Side-chain recognition between a minibinder and a polyketide cyclase

The target is a polyketide cyclase from Chitinophagaceae, or possibly one domain of it. Its binding site combines a helical surface, hydrophobic at one end and positively charged at the other, with strands and loops that mix polar and nonpolar side chains.

Target sequence: MVNVINEIVINLPKEKVSAFVSDPANAPHWCTHIRSVEFSKGMPLRAGTQLVINEQVMHRYQQHTYEVVEFIAGQKMVMRTESNGMMLETTFGWQAVDENRTCMRLRHRARPAGISKAITPLFALSISSYSRRNLKYLKRLLEYSVRKMIVL

Starting minibinder, 63 residues: SFEMKKSMFITLLRALEEKFDDPNDRALIRALIKAIDDADDDDELEDLGSFAFVAAARIYMSR

Computed backbone of the complex, before any changes:
Amino acid sequence: MVNVINEIVINLPKEKVSAFVSDPANAPHWCTHIRSVEFSKGMPLRAGTQLVINEQVMHRYQQHTYEVVEFIAGQKMVMRTESNGMMLETTFGWQAVDENRTCMRLRHRARPAGISKAITPLFALSISSYSRRNLKYLKRLLEYSVRKMIVL
Amino acid sequence: SFEMKKSMFITLLRALEEKFDDPNDRALIRALIKAIDDADDDDELEDLGSFAFVAAARIYMSR
Repeated sequence: MVNVINEIVINLPKEKVSAFVSDPANAPHWCTHIRSVEFSKGMPLRAGTQLVINEQVMHRYQQHTYEVVEFIAGQKMVMRTESNGMMLETTFGWQAVDENRTCMRLRHRARPAGISKAITPLFALSISSYSRRNLKYLKRLLEYSVRKMIVL
Repeated sequence: SFEMKKSMFITLLRALEEKFDDPNDRALIRALIKAIDDADDDDELEDLGSFAFVAAARIYMSR
């Protein structure tokens, strides 16, 4: 089991950060390789919500279905996917540092399938780079009022 | 440890290359290895390392 945790402080109130991040329609703006997310837009997010994530890697397209396992608005969201014995789970956590700053925690857990003990640490490093890159992009996007971000 | 991160990503990608059967997929992995070897700042290396994760997930989740 791989367990990677990264954090970042975003200089915005918790309600704004958590509302943006927990809306699946916003994922393509800050997550590398996500083109779109399909979900039932007429229903609030909750445990059991299905998210179909369309990804592009270079010129190749792929699709993964995630299930929201837990959702506590403004505090926590957990989503999980499993394919071919590989399990990936992402946990979003938000805590106010103060009224204008949020500590966002991103946990990636993976049960690798077909990955040797020798390359498991390298796989974990690649997950960590993926997580840190996305968190840095999110921070820049939210703090500097990129023209695409009207919600701020 | 910028050079250590490069080496670790290249090692991962070389191990993954063995698992691809499609010549186009192997060529993409080799191109990624070369880009990592040529990287000269942390932000570029982190972007490329994120692609290494996506490549690994493709092999292990699509099989």

The binder's first helix lies against target L122 and L125, and its second approaches target M58 and R60. Its third runs across the site, from target R132 and K136, past F123 and Y130, to M86 and L88. Nothing here is measured in the laboratory: all structures and binding effects are computed. Each trial makes one mutation in the current lead, the best design so far, which at first is the starting minibinder.

Trial 1 makes F53->L in the third helix, and predicted affinity is essentially unchanged. Phenylalanine lies against target F123, S126, I127 and Y130, whereas leucine keeps only S126. The binder shifts, and new contacts, including one between its L12 and target I119, may offset the loss. The current lead keeps F53.

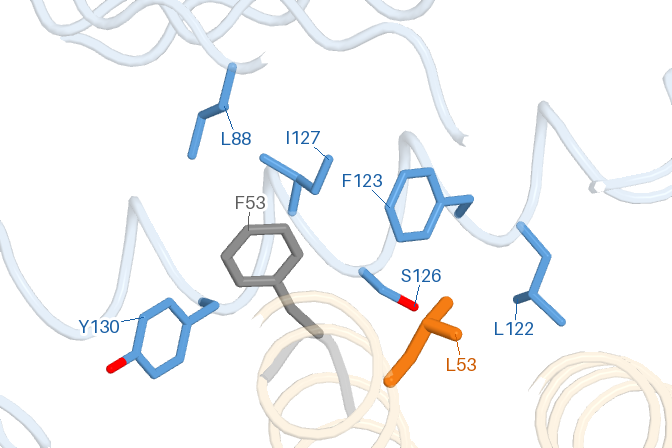
F53->L near target F123, S126, I127 and Y130, with the old side chain in gray, the new one in orange and target residues in blue. The close-ups each come from a single predicted structure, whose polar contacts are dashed; only those that persist from model to model count as bonds in the text.

In trial 2, F53->D, predicted affinity decreases sharply. The variant cannot be placed reliably on the target, so its contacts are unknown. Taken with the leucine result, this suggests that the largely nonpolar patch around target F123 and I127 accepts a smaller hydrophobic group but cannot repay the cost of stripping water from a carboxylate.

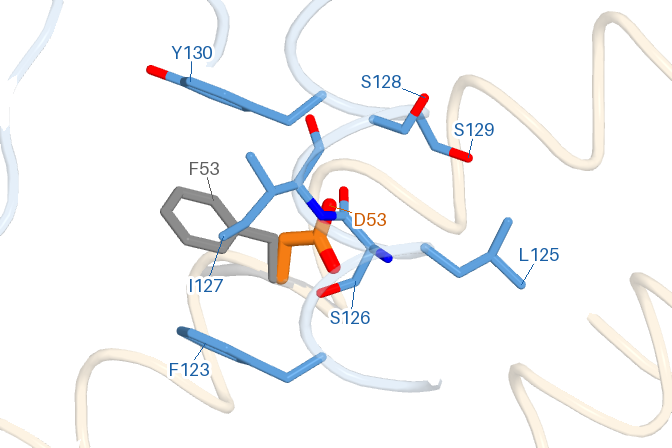
F53->D with target F123, S126, I127 and Y130.

Trial 3 introduces L12->Q in the first helix, and predicted affinity decreases. Leucine rests against target L122, while the glutamine variant has no dependable bound arrangement. A polar amide is probably a poor partner for this hydrocarbon surface.

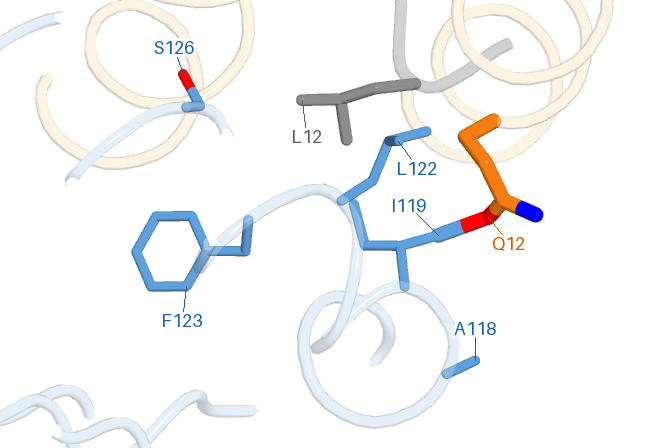
L12->Q beside target I119, L122 and F123.

With G49->A in trial 4, predicted affinity decreases greatly. This third-helix glycine only grazes target S126 and S129, and the binding mode with alanine is uncertain. Although alanine generally favors helices, binder and target may approach too closely here to admit even a methyl group.

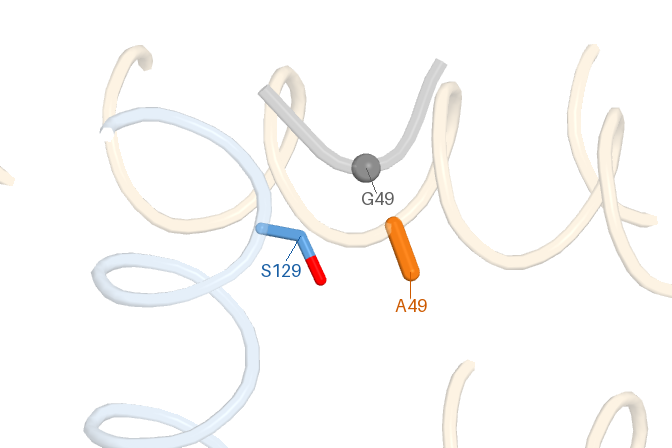
G49->A opposite target S129.

Trial 5, Y60->N near the end of the third helix, decreases predicted affinity. The tyrosine covers target M86 and the loop residues G114 and I115. No trustworthy complex emerges for asparagine, which is presumably too short and polar to replace the ring's broad contact.

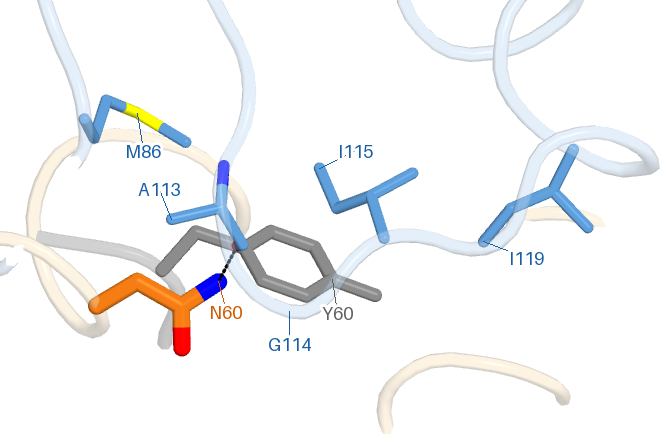
Y60->N with target M86, G114 and I115.

S50->L, in trial 6, brings a large decrease in predicted affinity. The small serine sits on the third helix against target Y130, and the leucine variant's position on the target is unresolved. As at neighboring binder G49, lack of room is a plausible cause.

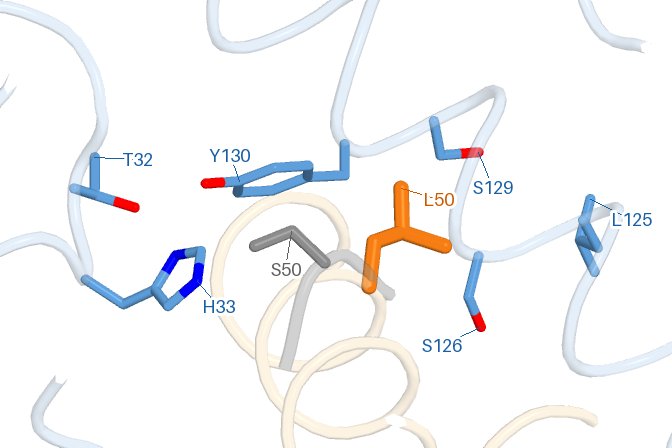
S50->L among target H33, S126, S129 and Y130.

Trial 7 makes A55->L, and predicted affinity increases. Alanine at this third-helix position has no consistent partner, but leucine reaches target V57 and M58. Binder R58 and S62 also gain contacts with target Q62, while the salt bridge from binder D47 to target R133 is lost. Covering more nonpolar surface probably accounts for the gain, and the variant becomes the current lead.

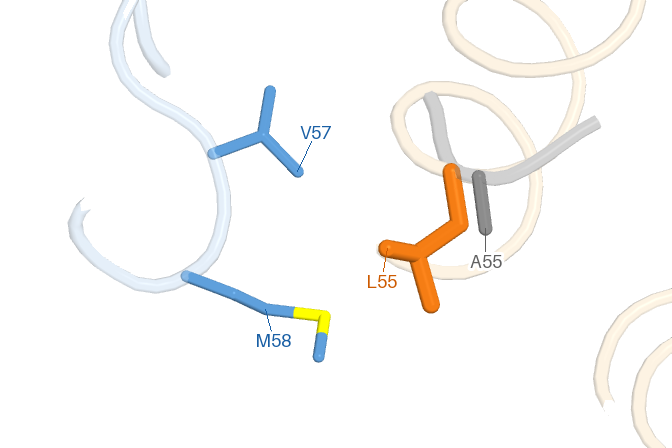
A55->L beside target V57 and M58.

In trial 8, V54->E decreases predicted affinity steeply. Valine nestles among target H33, V57 and Y130, where the site's strand and helical surfaces meet. The glutamate variant yields no reliable placement; a longer, charged side chain is likely hard to accommodate in this sheltered spot.

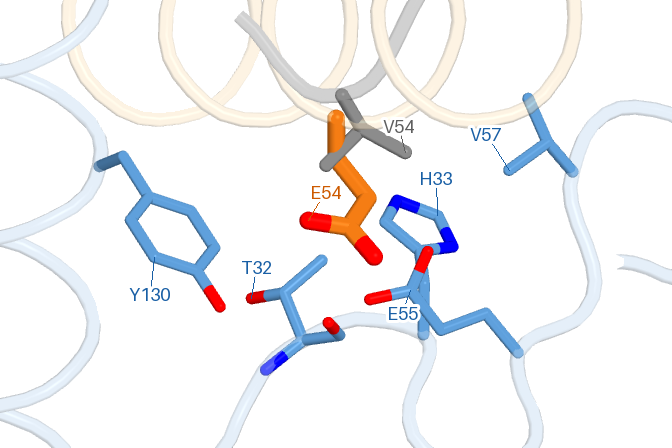
V54->E with target H33, E55, V57 and Y130.

Trial 9 returns to the first helix with L12->I, and predicted affinity decreases markedly. Whether isoleucine preserves the contact with target L122 is unknown, because the modelled complex is uncertain. Both glutamine and isoleucine fall short, so shape appears to matter as well as hydrophobicity. Isoleucine branches nearer the backbone and suits a helix less well than leucine.

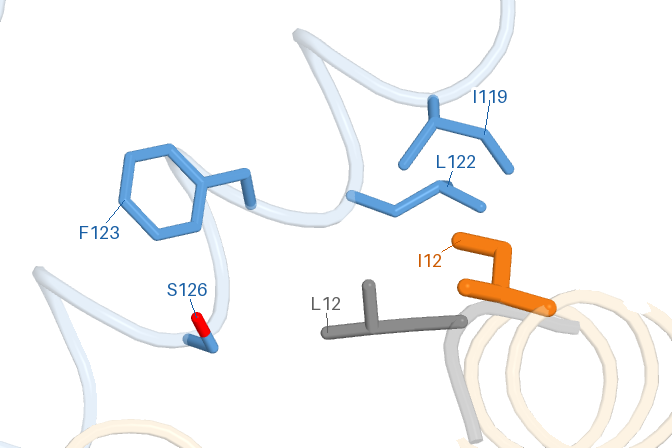
L12->I near target I119, L122 and F123.

For R58->Q in trial 10, predicted affinity increases sharply. The third-helix arginine touches target V57, R60 and Q62, placing its positive charge close to that of R60. Glutamine stays against Q62 and hydrogen-bonds to R60 through both side chain and backbone, while binder S62 switches its hydrogen bond from target Q62 to R60. Replacing repulsion with polar pairing is the likely benefit. The current lead now carries L55 and Q58.

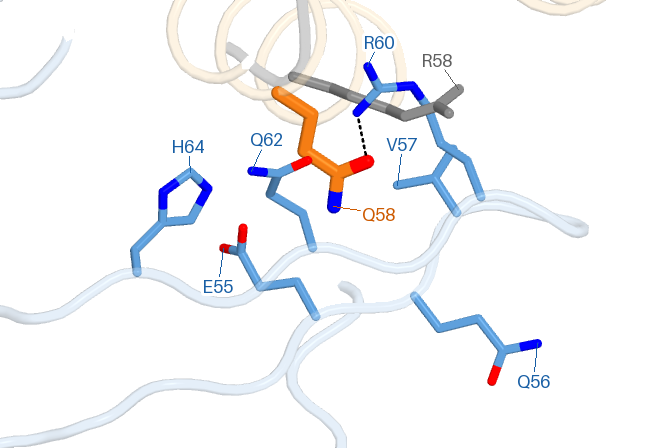
R58->Q with target E55, V57, R60 and Q62.

Trial 11, M61->T, produces a large decrease in predicted affinity. Methionine extends from the end of the third helix into a pocket formed by target H64, S83, M86 and L88. Threonine makes hydrogen bonds to target Q62 and, through its backbone, N84, but gives up that packing. The polar contacts apparently cannot compensate for the vacated pocket.

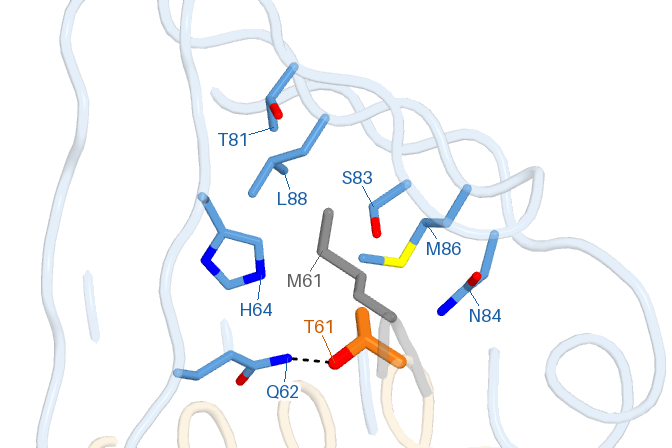
M61->T among target Q62, H64, S83, N84, M86 and L88.

With Q58->T in trial 12, predicted affinity decreases greatly. Threonine still touches target Q62, but the hydrogen bonds from this position to target R60 disappear, as does the one from binder S62. Removing the original positive charge thus seems only part of glutamine's value; its reach and amide group probably matter too.

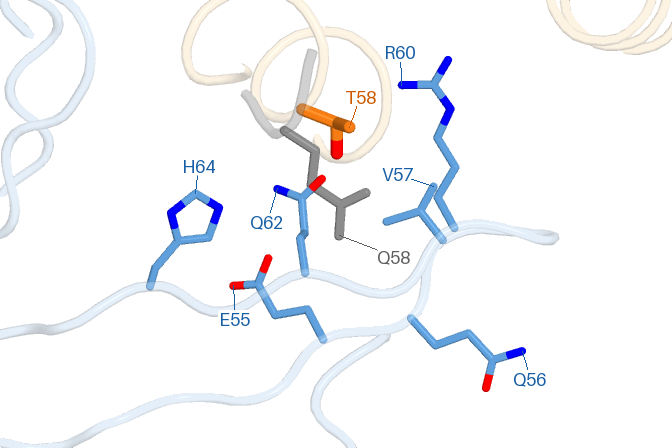
Q58->T near target E55, R60 and Q62.

Trial 13 introduces S50->Y, and predicted affinity decreases sharply. An aromatic ring might in principle stack on serine's partner, target Y130, but no credible bound arrangement is found. Leucine and tyrosine differ chemically yet fare alike, which points to size as the constraint.

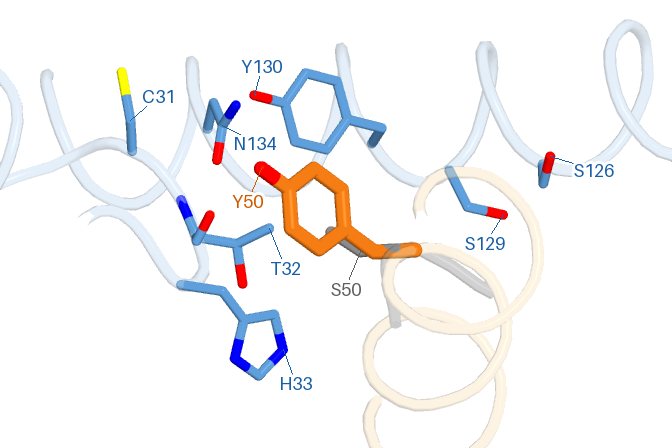
S50->Y with target T32, H33, S129 and Y130.

D47->I, in trial 14, increases predicted affinity. In the current lead this third-helix aspartate only brushes target R133, their salt bridge having gone in trial 7. Isoleucine packs against the arginine, plausibly using its hydrocarbon stem. Hydrogen bonds also appear from binder S50 to target H33 and from binder Q58 to the backbone of target E55. I47 joins L55 and Q58 in the current lead.

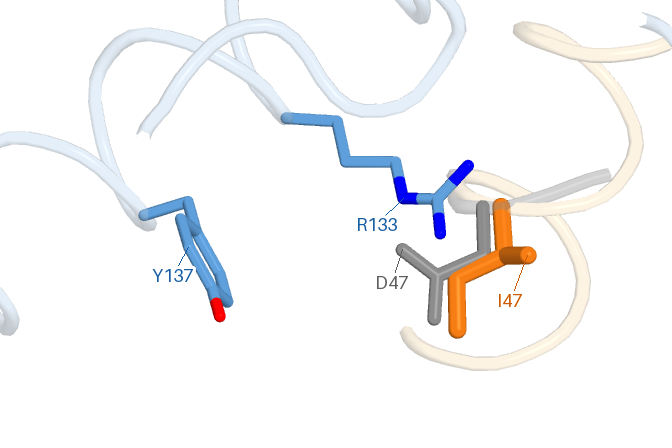
D47->I beside target R133 and Y137.

In trial 15, M61->L, predicted affinity decreases steeply. Leucine retains methionine's contacts with target H64, S83, M86 and L88, keeps the backbone hydrogen bonds, and even adds target T81. The contacts do not explain the loss. One possibility, consistent with the threonine result, is that the pocket prefers a flexible, unbranched chain.

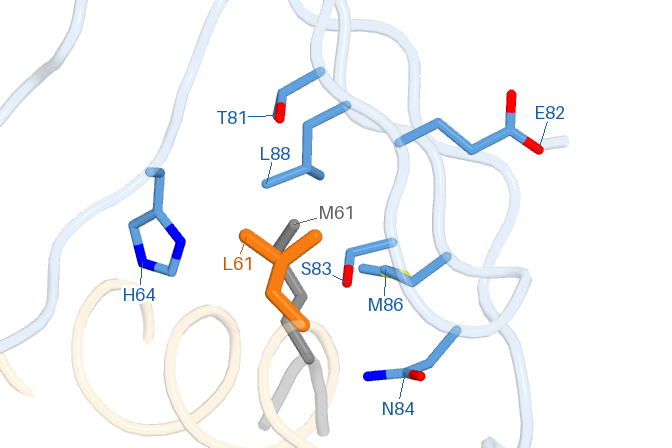
M61->L among target H64, T81, S83, M86 and L88.

Trial 16 makes F51->Q, and predicted affinity holds about level. Phenylalanine on the third helix meets target H33, V57 and M58; glutamine keeps H33 and V57, and binder Q58 loses a hydrogen bond to target E55. An aromatic ring seems dispensable here, but with no clear gain the current lead retains F51.

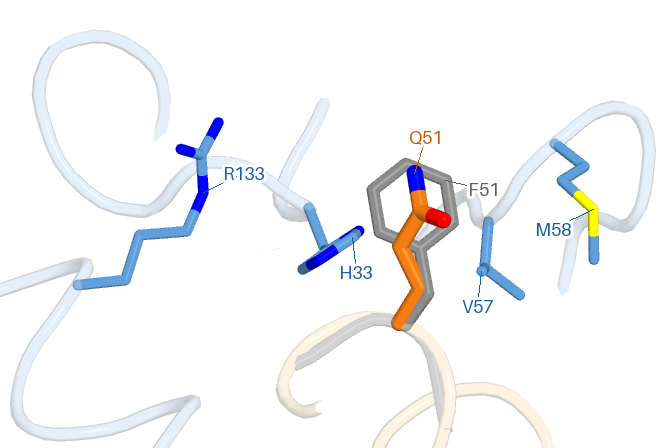
F51->Q with target H33, V57 and M58.

D25->L in the second helix, trial 17, causes a large decrease in predicted affinity. Aspartate forms a salt bridge with target R60, which leucine scarcely reaches, and the first helix rearranges its contacts around target L122. The contrast with trial 14 suggests that replacing an acid with a hydrophobic residue is costly when it breaks a salt bridge and supplies little packing in its place.

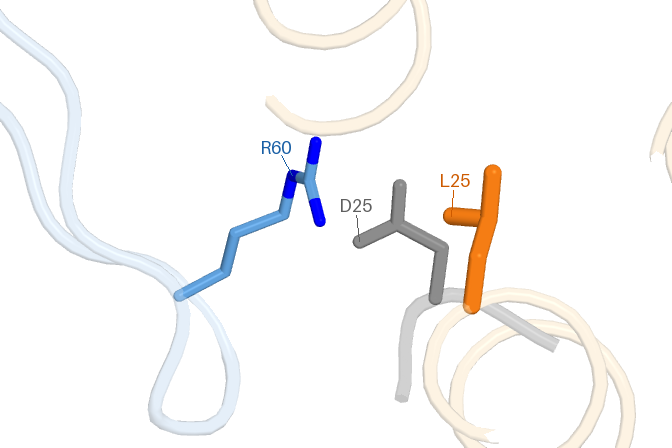
D25->L opposite target R60.

With I59->E in trial 18, predicted affinity decreases markedly. The third-helix isoleucine lies against target R60, and glutamate forms a salt bridge with it instead. Binder L28 loses its own contact with R60, and binder L12 and K19 part from target F123 and G114. Since binder D25 already pairs with this arginine, another acid may be worth less than the packing it displaces.

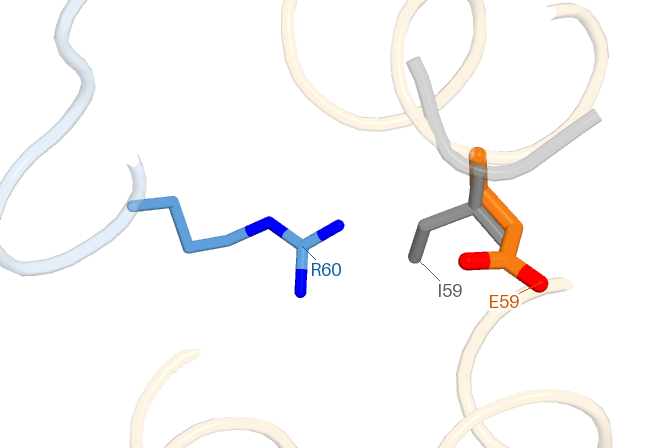
I59->E beside target R60.

Trial 19, Q58->H, decreases predicted affinity greatly. Glutamine hydrogen-bonds to target E55 and R60. Histidine lies against target V57, R60 and Q62 but hydrogen-bonds only to Q62. Its rigid ring probably cannot reproduce the geometry of the flexible amide, and Q58 stays.

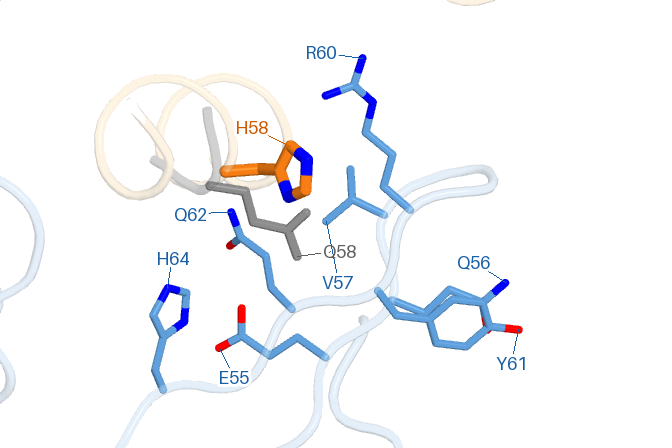
Q58->H with target E55, V57, R60 and Q62.

The best design overall is the lead from trial 14, carrying D47->I/A55->L/R58->Q. Its predicted affinity is far higher than that of the starting minibinder, and its interface is modelled with confidence.

Final sequence: SFEMKKSMFITLLRALEEKFDDPNDRALIRALIKAIDDADDDDELEILGSFAFVLAAQIYMSR

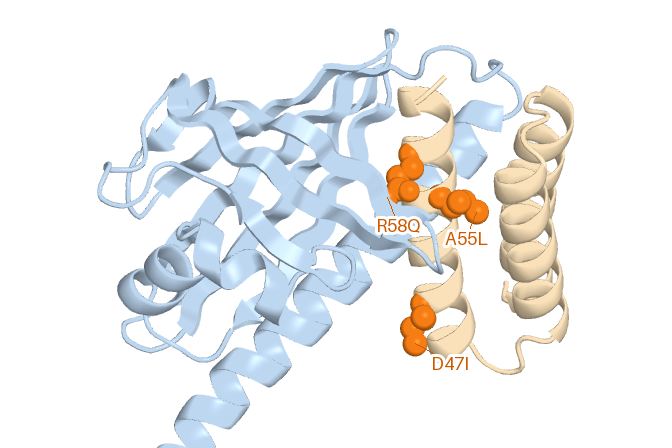
The whole final complex, with the target in pale blue, the binder in pale orange and the side chains that differ from the start as orange spheres.

The predictions favor a binder whose third helix carries most of the interface with closely fitted, largely hydrophobic side chains. These are I47 against target R133, phenylalanine or leucine at 53 by target S126, V54 and L55 against target V57, Y60 over target M86 and I115, and M61 in the pocket by target H64 and L88. The first helix adds L12 against target L122. Binder position 51 is more permissive, accepting glutamine as well as phenylalanine.

Around target R60, the predictions favor a division of labor: binder D25 supplies the opposite charge, Q58 the hydrogen bonds and I59 the nonpolar cover. They disfavor added bulk at binder G49 and S50, acids at 53, 54 and 59, short polar replacements at 60 and 61, and arginine, threonine or histidine at 58. Even conservative exchanges at binder L12 and M61 carry a large predicted cost, so this target appears to select for side-chain shape as well as chemistry.